# Design review of a minibinder against a Desulfobacterales STAS domain-containing protein

The target is a STAS domain-containing protein from Desulfobacterales.

Target sequence: MDTEIVKNEKDGFALLSIIGSFSIYEATRLRDEFIRCFDAHKGLILDLGEVSECDTAGVQLLCSARRTAQNEGKGFAIEKPSKSVINAVTSIGLDSGEVLEIQRLSREALFATPPEG

Starting minibinder: SEKEKKIEAVRKEAEKELKEFNVPAKFFIDEGGVRFPAMPHNLKDFTEVIDIAHKKAKEIEKILNQ

Structure prediction before any mutation:
């Protein structure tokens, strides 16, 4: 495995910095960690600035995390996605709504009021 | 064509396997390859849905390259 997860906390949010591969090969480990973070915290903030590789599974993982946060009334934000992450989101072939949602999450302020629907 | 029939069979298998997760079996095929952007409804189902989607996309790629 060449992906590192650096874990921090702030104001009830889990802060995860993902370094390296955000792809199918790491997806189960990353998913398990995201579940733990949502279980233990009021939200999750992902720093994806050091992601060097991202594929379709990585984008699907981000969307799954977004949907989980929305369904559970928890916060979710993405800080500074790398070019690899942006490239993968653009290449996935989903409609522009999914791309805009990931881009919006990258610009949302930390500790925003949980969405009401 | 025979390729189209094989691809539809793969799509139908994917539809059957994804049914318990309530995820549609939708593929995109273009010059960049085969993409299966199946969107699981939550993190718990993610790994199984992605594993199905990944395997089926690879099967379609093999058919297209024959």
């Amino acid at each position: 495995m060449d992906t590192e997860i650096v874990k921090n906390e702030k104001d009830g949010f889990a802060l995860l910095s993902i370094i390296g591969s955000f792809s199918i090969y790491e997806a189960t480990r990353l998913r398990d960690e995201f579940i733990r973070c949502f279980d233990a915290h009021k939200g999750l903030i992902l720093d994806l600035g050091e992601v060097s590789e991202c594929d379709t599974a990585g984008v699907q993982l981000l969307c799954s995390a977004r949907r989980t946060a929305q369904n559970e009334g928890k916060g979710f934000a993405i800080e500074k996605p790398s070019k690899s992450v942006i490239n993968a989101v653009t290449s996935i072939g989903l409609d522009s709504g999914e791309v805009l949602e990931i881009q919006r999450l990258s610009r949302e302020a930390l500790f925003a009021t949980p969405p009401e629907g | 064509s025979e390729k189209e029939k094989k691809i539809e069979a793969v799509r139908k298998e994917a539809e059957k396997e994804l049914k318990e997760f309530n995820v549609p079996a939708k593929f995109f095929i273009d010059e960049g390859g085969v993409r299966f952007p199946a969107m699981p409804h939550n993190l718990k189902d993610f790994t199984e849905v992605i594993d199905i989607a990944h395997k089926k996309a690879k099967e379609i790629e093999k058919i297209l390259n024959q």

Every structure and binding outcome here is a computed prediction, and none has been measured.

Trial 1. Pro40→Gln/Leu43→His/Phe46→Gln changes two loop residues and one in the binder's second helix. Pro40's backbone hydrogen-bonds to target Arg67, and Phe46 rests against target Ala27, Arg31, Gln60 and Leu61. Leu43 nestles among target Arg31, Phe34, Ile35, Phe38, Ser64, Ala65 and Thr68, with backbone hydrogen bonds to Arg31 and Thr68. The variant is predicted to bind far more weakly than the starting design, which remains the baseline. No reliable pose emerges. Putting polar groups into largely nonpolar sites is a likely cause, though the substitutions cannot be separated.

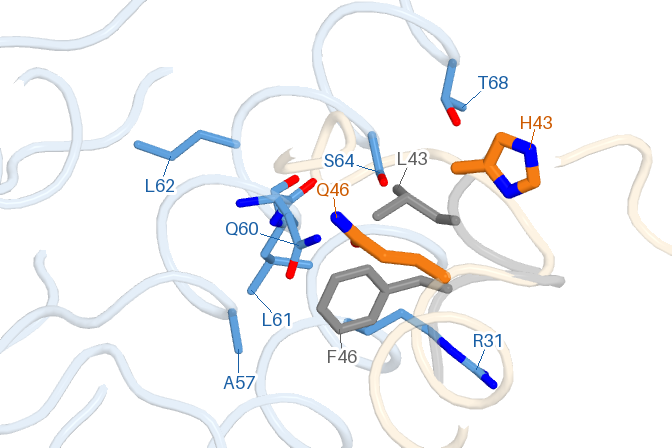
Leu43→His/Phe46→Gln overlaid on the earlier pose near target Arg31, Gln60 and Leu61, with old side chains gray, new ones orange and target residues blue. Each close-up shows one of several predicted models, with close polar atoms joined by dashes; only those that persist from model to model count as bonds in the text.

Trial 2. Lys44→Tyr replaces a loop residue that holds target Arg31 through a backbone hydrogen bond. Predicted affinity is higher, and this becomes the baseline. Tyr44 keeps that bond, lies against target Ile35 and hydrogen-bonds to target Glu72, while binder Met39 loses touch with target Leu94. The ring probably helps by covering nonpolar surface that lysine left unused.

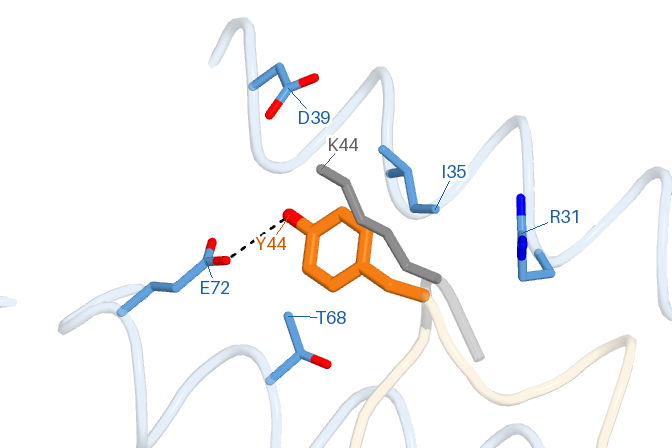
Lys44→Tyr with target Arg31, Ile35 and Glu72.

Trial 3. Arg35→Leu/Phe46→Leu alters a loop residue that grazes target Thr56 and Ser91, along with the ring lying on target Ala27, Arg31, Gln60 and Leu61. The pair is predicted to be deleterious and is dropped. Leu46 meets only target Gln60 and Ser64, and the pose shifts. Leu35 gains a backbone bond to target Thr56, but binder Ala38 and Met39 let go of target Gln60. Leucine may be too small to replace the ring, although Leu35 could also contribute.

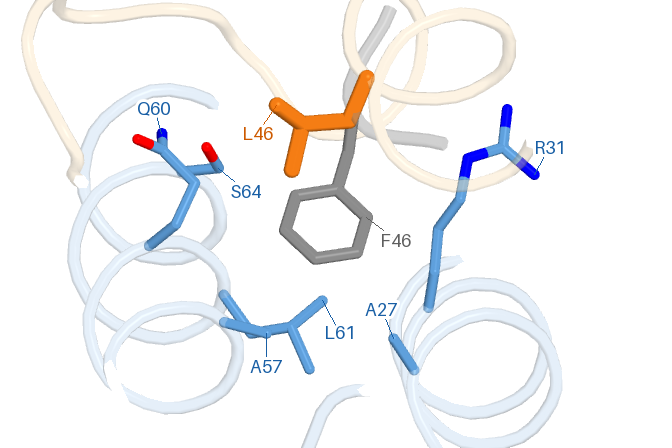
Phe46→Leu with target Ala27, Arg31, Gln60, Leu61 and Ser64.

Trial 4. Ala38→Lys/Phe46→His changes the same ring and a loop residue whose backbone bonds to target Gln60. Predicted affinity is much lower, so the baseline stands. The complex cannot be modelled with confidence. Histidine may be too polar for the surface around target Leu61, or the long, charged lysine may disturb the loop.

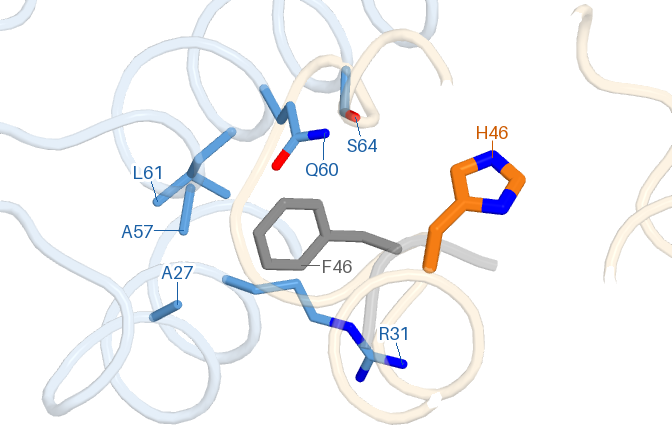
Phe46→His overlaid on the earlier pose near target Ala27, Arg31 and Leu61.

Trial 5. In Met39→Phe/Leu43→Pro, the methionine contacts target Gln60, Cys63 and Ile92, and the leucine occupies the pocket lined by target Phe34, Ile35 and Phe38. This variant is predicted to bind far worse and is discarded. It has no dependable pose. Proline restricts the backbone and lacks an amide hydrogen, which could disrupt the loop's bonding, and the rigid Phe39 may add crowding.

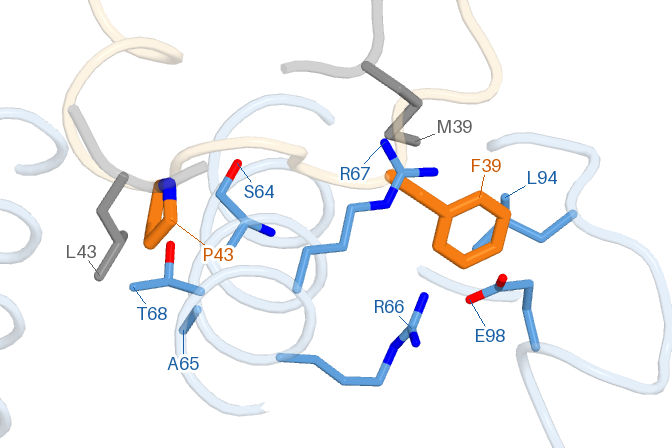
Met39→Phe/Leu43→Pro overlaid on the earlier pose near target Ser64, Arg67, Thr68 and Leu94.

Trial 6. Pro37→Ile/Leu43→Gln replaces a loop proline touching target Ile92 and, again, the pocket leucine. The combination is predicted to be strongly deleterious, leaving the baseline unchanged. The binder's placement becomes uncertain. Burying glutamine's amide among nonpolar side chains is plausibly costly, but Ile37 may share the blame.

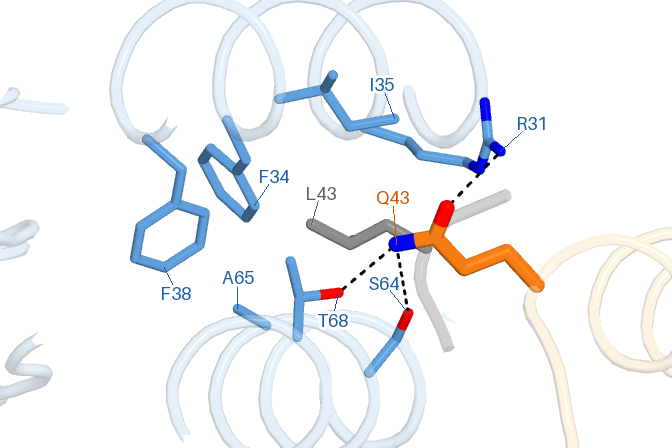
Leu43→Gln with target Phe34, Ile35, Phe38 and Thr68.

Trial 7. Leu43→Asp changes only the residue seated against target Phe34, Ile35, Phe38 and Ala65. Predicted affinity falls sharply, and leucine stays. This substitution alone is enough to leave no credible pose, probably because a carboxylate must shed its water to enter a mostly hydrophobic pocket.

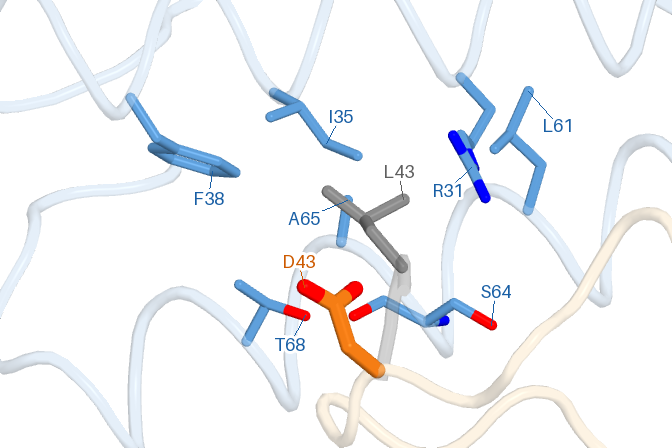
Leu43→Asp overlaid on the earlier pose near target Arg31, Ile35, Phe38 and Ala65.

Trial 8. Phe46→Tyr/Thr47→Ile changes neighbors in the second helix. Phe46 covers target Ala27, Arg31, Gln60 and Leu61, whereas Thr47 only brushes target Thr28 and Arg31. The variant is predicted to bind much more tightly and becomes the baseline. Tyr46 retains the ring's contacts, adds target Ser64 and hydrogen-bonds to the backbone of target Ala57. Ile47 settles against target Ala27 and Thr28, while binder Tyr44 loses its backbone bond to target Arg31. Both the added hydroxyl and the larger nonpolar side chain could help, and neither is tested alone.

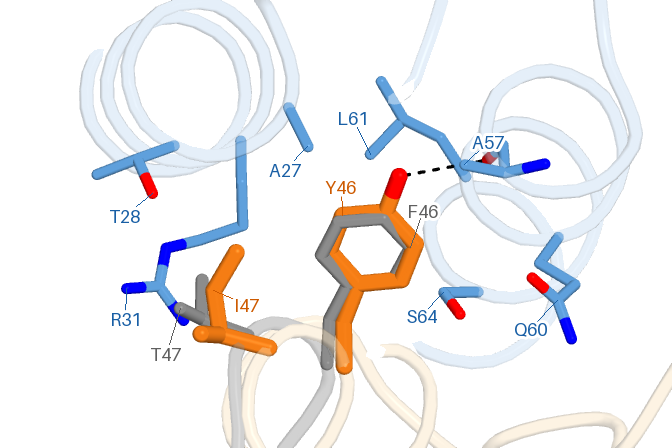
Phe46→Tyr/Thr47→Ile with target Ala27, Thr28, Arg31, Ala57 and Leu61.

Trial 9. Phe36→Met/His41→Asn concerns two loop residues: Phe36 bonds through its backbone to target Gln60, and His41 hydrogen-bonds to target Arg67. The pair is predicted to be beneficial and is carried forward. Asn41 preserves the Arg67 bond, but Met36 only skims target Thr56 and Gln60. These contacts do not explain the gain.

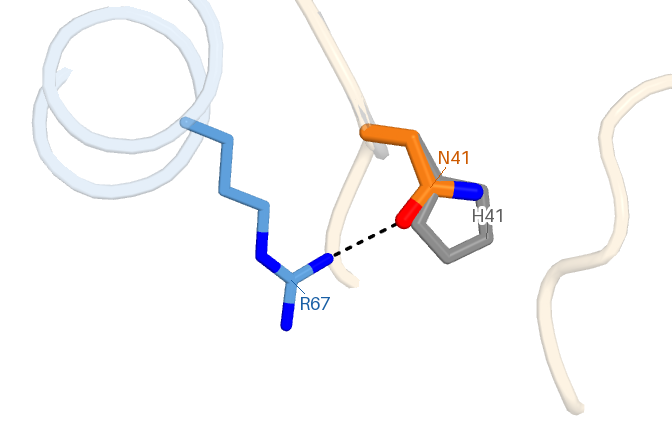
His41→Asn with target Arg67.

Trial 10. Met39→Leu/Ile50→Ala/Ala53→Thr changes three residues near target Gln60. Met39 contacts it along with target Cys63 and Leu94, and bonds through its backbone to target Arg67. In the second helix, Ile50 leans on Gln60 and Ala53 scarcely reaches it. Predicted affinity is higher, making this the baseline. Leu39 keeps only Cys63 and the Arg67 bond, Ala50 makes little contact, and Thr53 hydrogen-bonds to Gln60. Binder Tyr46 now packs against target Ala57, while binder Tyr44 loses its bond to target Glu72. Trading bulk around Gln60 for a polar partner may suit that side chain, though no single substitution can be credited.

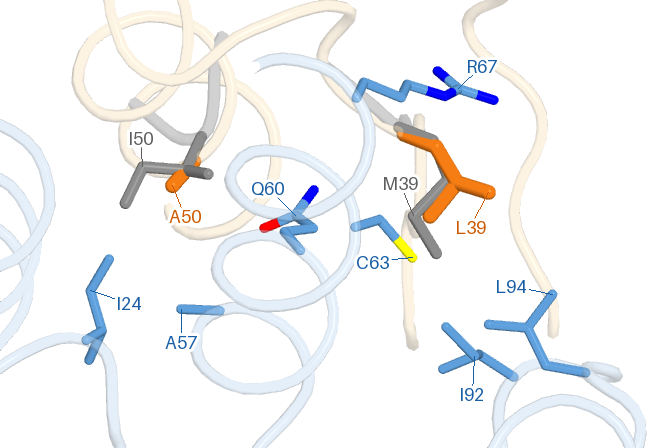
Met39→Leu/Ile50→Ala with target Ile24, Gln60, Cys63 and Arg67.

Trial 11. Leu43→Val/Val49→His/His54→Ser changes the pocket leucine and two residues in the second helix, where Val49 grazes target Gln60 and His54 rests on target Ile24. The variant is predicted to bind far worse and is set aside. Val43 keeps the backbone bonds but no longer reaches target Phe34 or Phe38. His49 remains marginal, Ser54 loses Ile24, and binder Tyr46 loses target Ser64. An underfilled pocket is a likely factor, possibly compounded by Ser54.

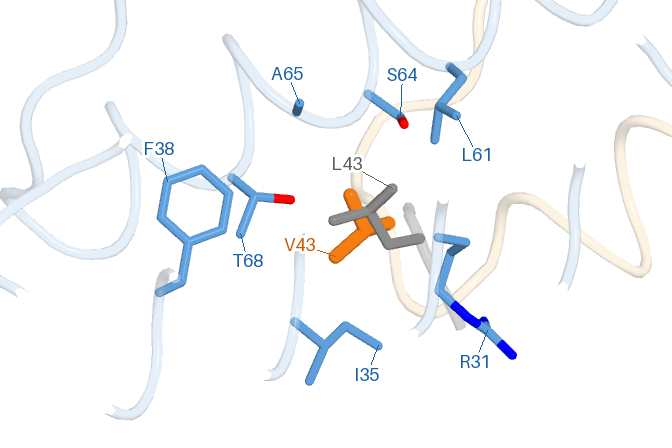
Leu43→Val with target Ile35, Phe38, Ala65 and Thr68.

Trial 12. Leu43→Phe acts alone on the residue enclosed by target Phe34, Ile35, Phe38 and their neighbors. Predicted affinity is much lower, so the baseline keeps leucine. Phe43 retains all of leucine's partners and adds target Leu61, while contact with target Ser64 is gained by binder Pro40 and lost by Tyr46. The contacts alone do not account for so large a drop, but the ring may be too bulky or flat for the pocket.

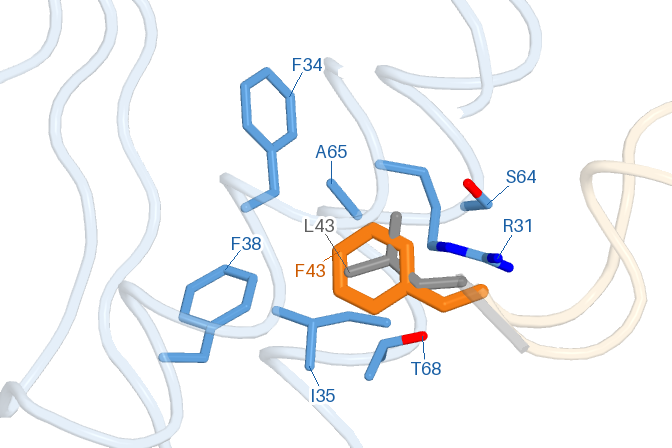
Leu43→Phe with target Phe34, Ile35, Phe38 and Ser64.

Trial 13. Lys16→Arg/Pro37→Ala pairs a first-helix residue that makes no stable target contact with the proline touching target Ile92. The change is predicted to be neutral and is not kept. Arg16 also stays clear of the target, and Ala37 still meets Ile92, suggesting that a small nonpolar side chain suffices.

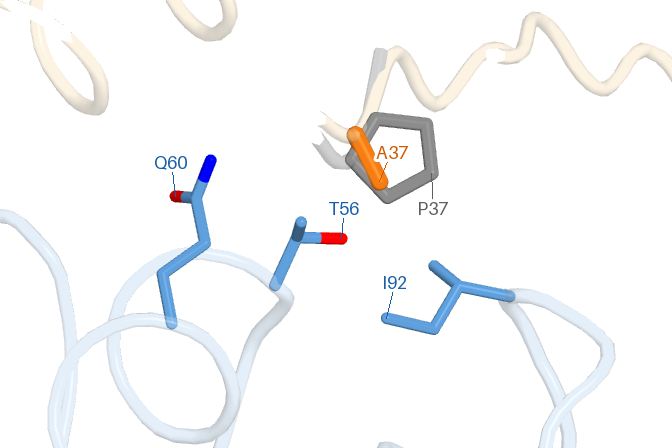
Pro37→Ala with target Thr56, Gln60 and Ile92.

Trial 14. Pro37→Ala/Asp51→Leu changes the proline beside target Ile92 and a second-helix aspartate that just reaches target Ile24. Predicted affinity is essentially unchanged, and the baseline stands. Ala37 keeps its contact and Leu51 packs against Ile24, but this added packing is perhaps too peripheral to matter.

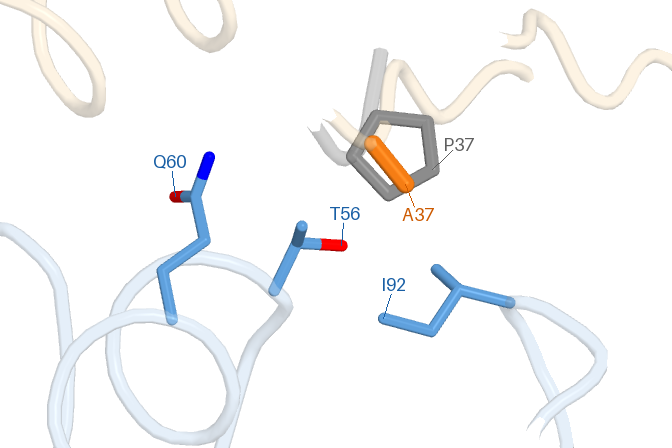
Pro37→Ala beside target Ile92, with target Thr56 and Gln60 also drawn.

Trial 15. Pro37→Ala/Lys62→Ala again replaces the proline on target Ile92, now with a second-helix lysine that has no lasting target contact. The variant is predicted to bind about as well as the baseline, which is retained. Ala37 holds Ile92 and Ala62 engages nothing, consistent with tolerance at both positions.

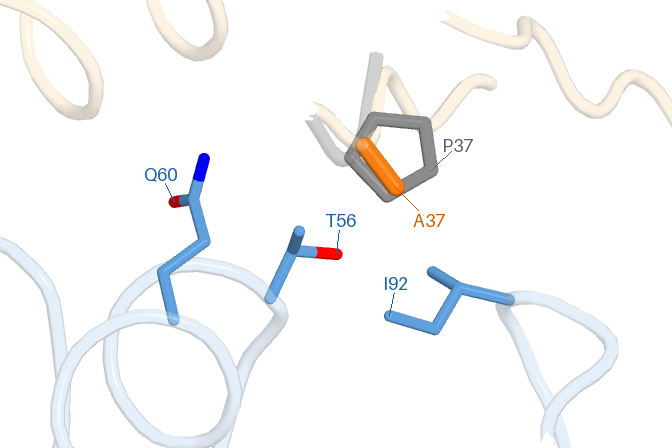
Pro37→Ala near target Thr56, Gln60 and Ile92.

Trial 16. Lys5→Arg/Val49→Ile/Asp51→Leu changes a first-helix lysine away from the interface and two residues that skim target Gln60 and Ile24, respectively. The set is predicted to be neutral and is not adopted. Arg5 makes no steady contact, and Ile49 and Leu51 remain at the fringe, which probably explains the lack of effect. Binder Tyr44 regains its bond to target Glu72 without evident benefit.

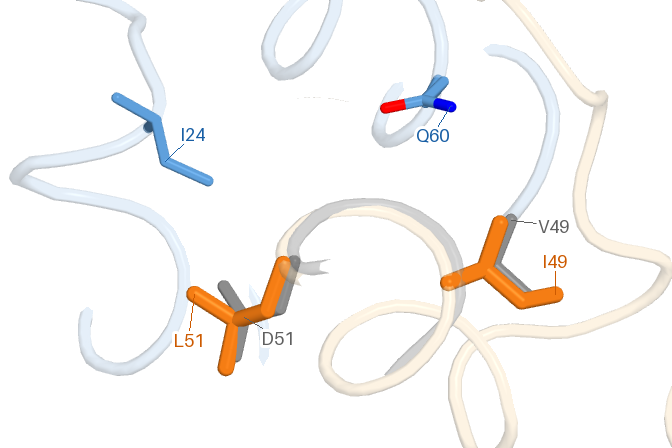
Val49→Ile/Asp51→Leu with target Ile24 and Gln60.

Trial 17. Ala38→Leu/Leu43→Val replaces the residue whose backbone bonds to target Gln60, together with the pocket leucine. The variant is predicted to bind much more weakly and is dropped. Both positions keep their backbone bonds, but Val43 again falls short of target Phe34 and Phe38, and binder Tyr46 again loses target Ser64. New contacts elsewhere, including binder Leu39 with target Glu98, do not compensate. The resemblance to trial 11 points toward valine, although Leu38 is never tested alone.

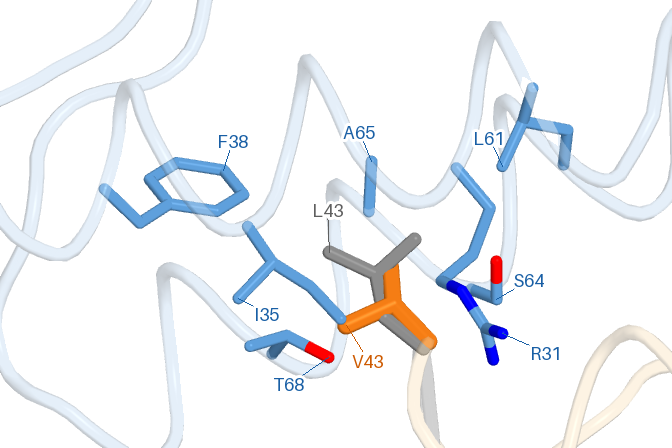
Leu43→Val with target Arg31, Ile35, Phe38 and Ala65.

The best design is the baseline from trial 10, carrying Phe36→Met/Met39→Leu/His41→Asn/Lys44→Tyr/Phe46→Tyr/Thr47→Ile/Ile50→Ala/Ala53→Thr. It is predicted to bind far better than the starting design, with a confidently modelled interface.

Final minibinder: SEKEKKIEAVRKEAEKELKEFNVPAKFFIDEGGVRMPALPNNLYDYIEVADITHKKAKEIEKILNQ

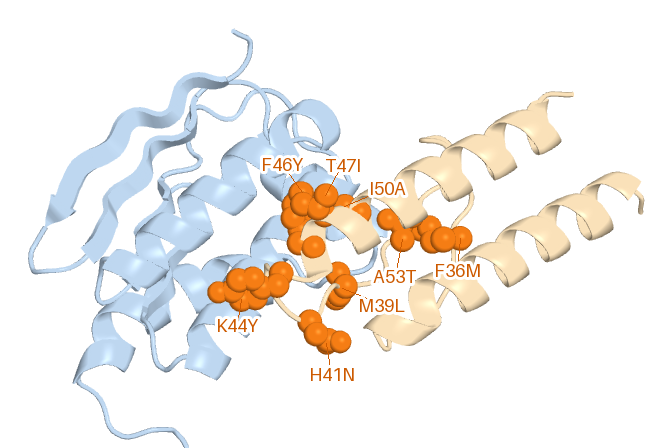
The final complex, with the target pale blue, the binder pale orange and side chains that differ from the start as orange spheres.

The predictions favor, above all, leucine at binder position 43, filling the pocket formed by target Phe34, Ile35, Phe38 and Ala65. Beside it, they favor tyrosine at 46, covering target Leu61 and bonding to the backbone of target Ala57, paired with isoleucine at 47 against target Ala27 and Thr28. Tyrosine at 44 adds cover for target Ile35. The binder's loop backbone bonds to target Arg31, Gln60, Arg67 and Thr68. The favored combinations also place Leu39 on target Cys63 and offer polar partners, Asn41 and Thr53, to target Arg67 and Gln60, though their individual worth is unresolved.

The predictions argue against charged, polar, shorter or aromatic replacements for binder Leu43, and every variant with glutamine, histidine or leucine at 46 also fares worse. Binder position 37 accepts proline or alanine, while extra nonpolar bulk at 49 and 51 and the substitutions tried away from the interface bring no predicted gain.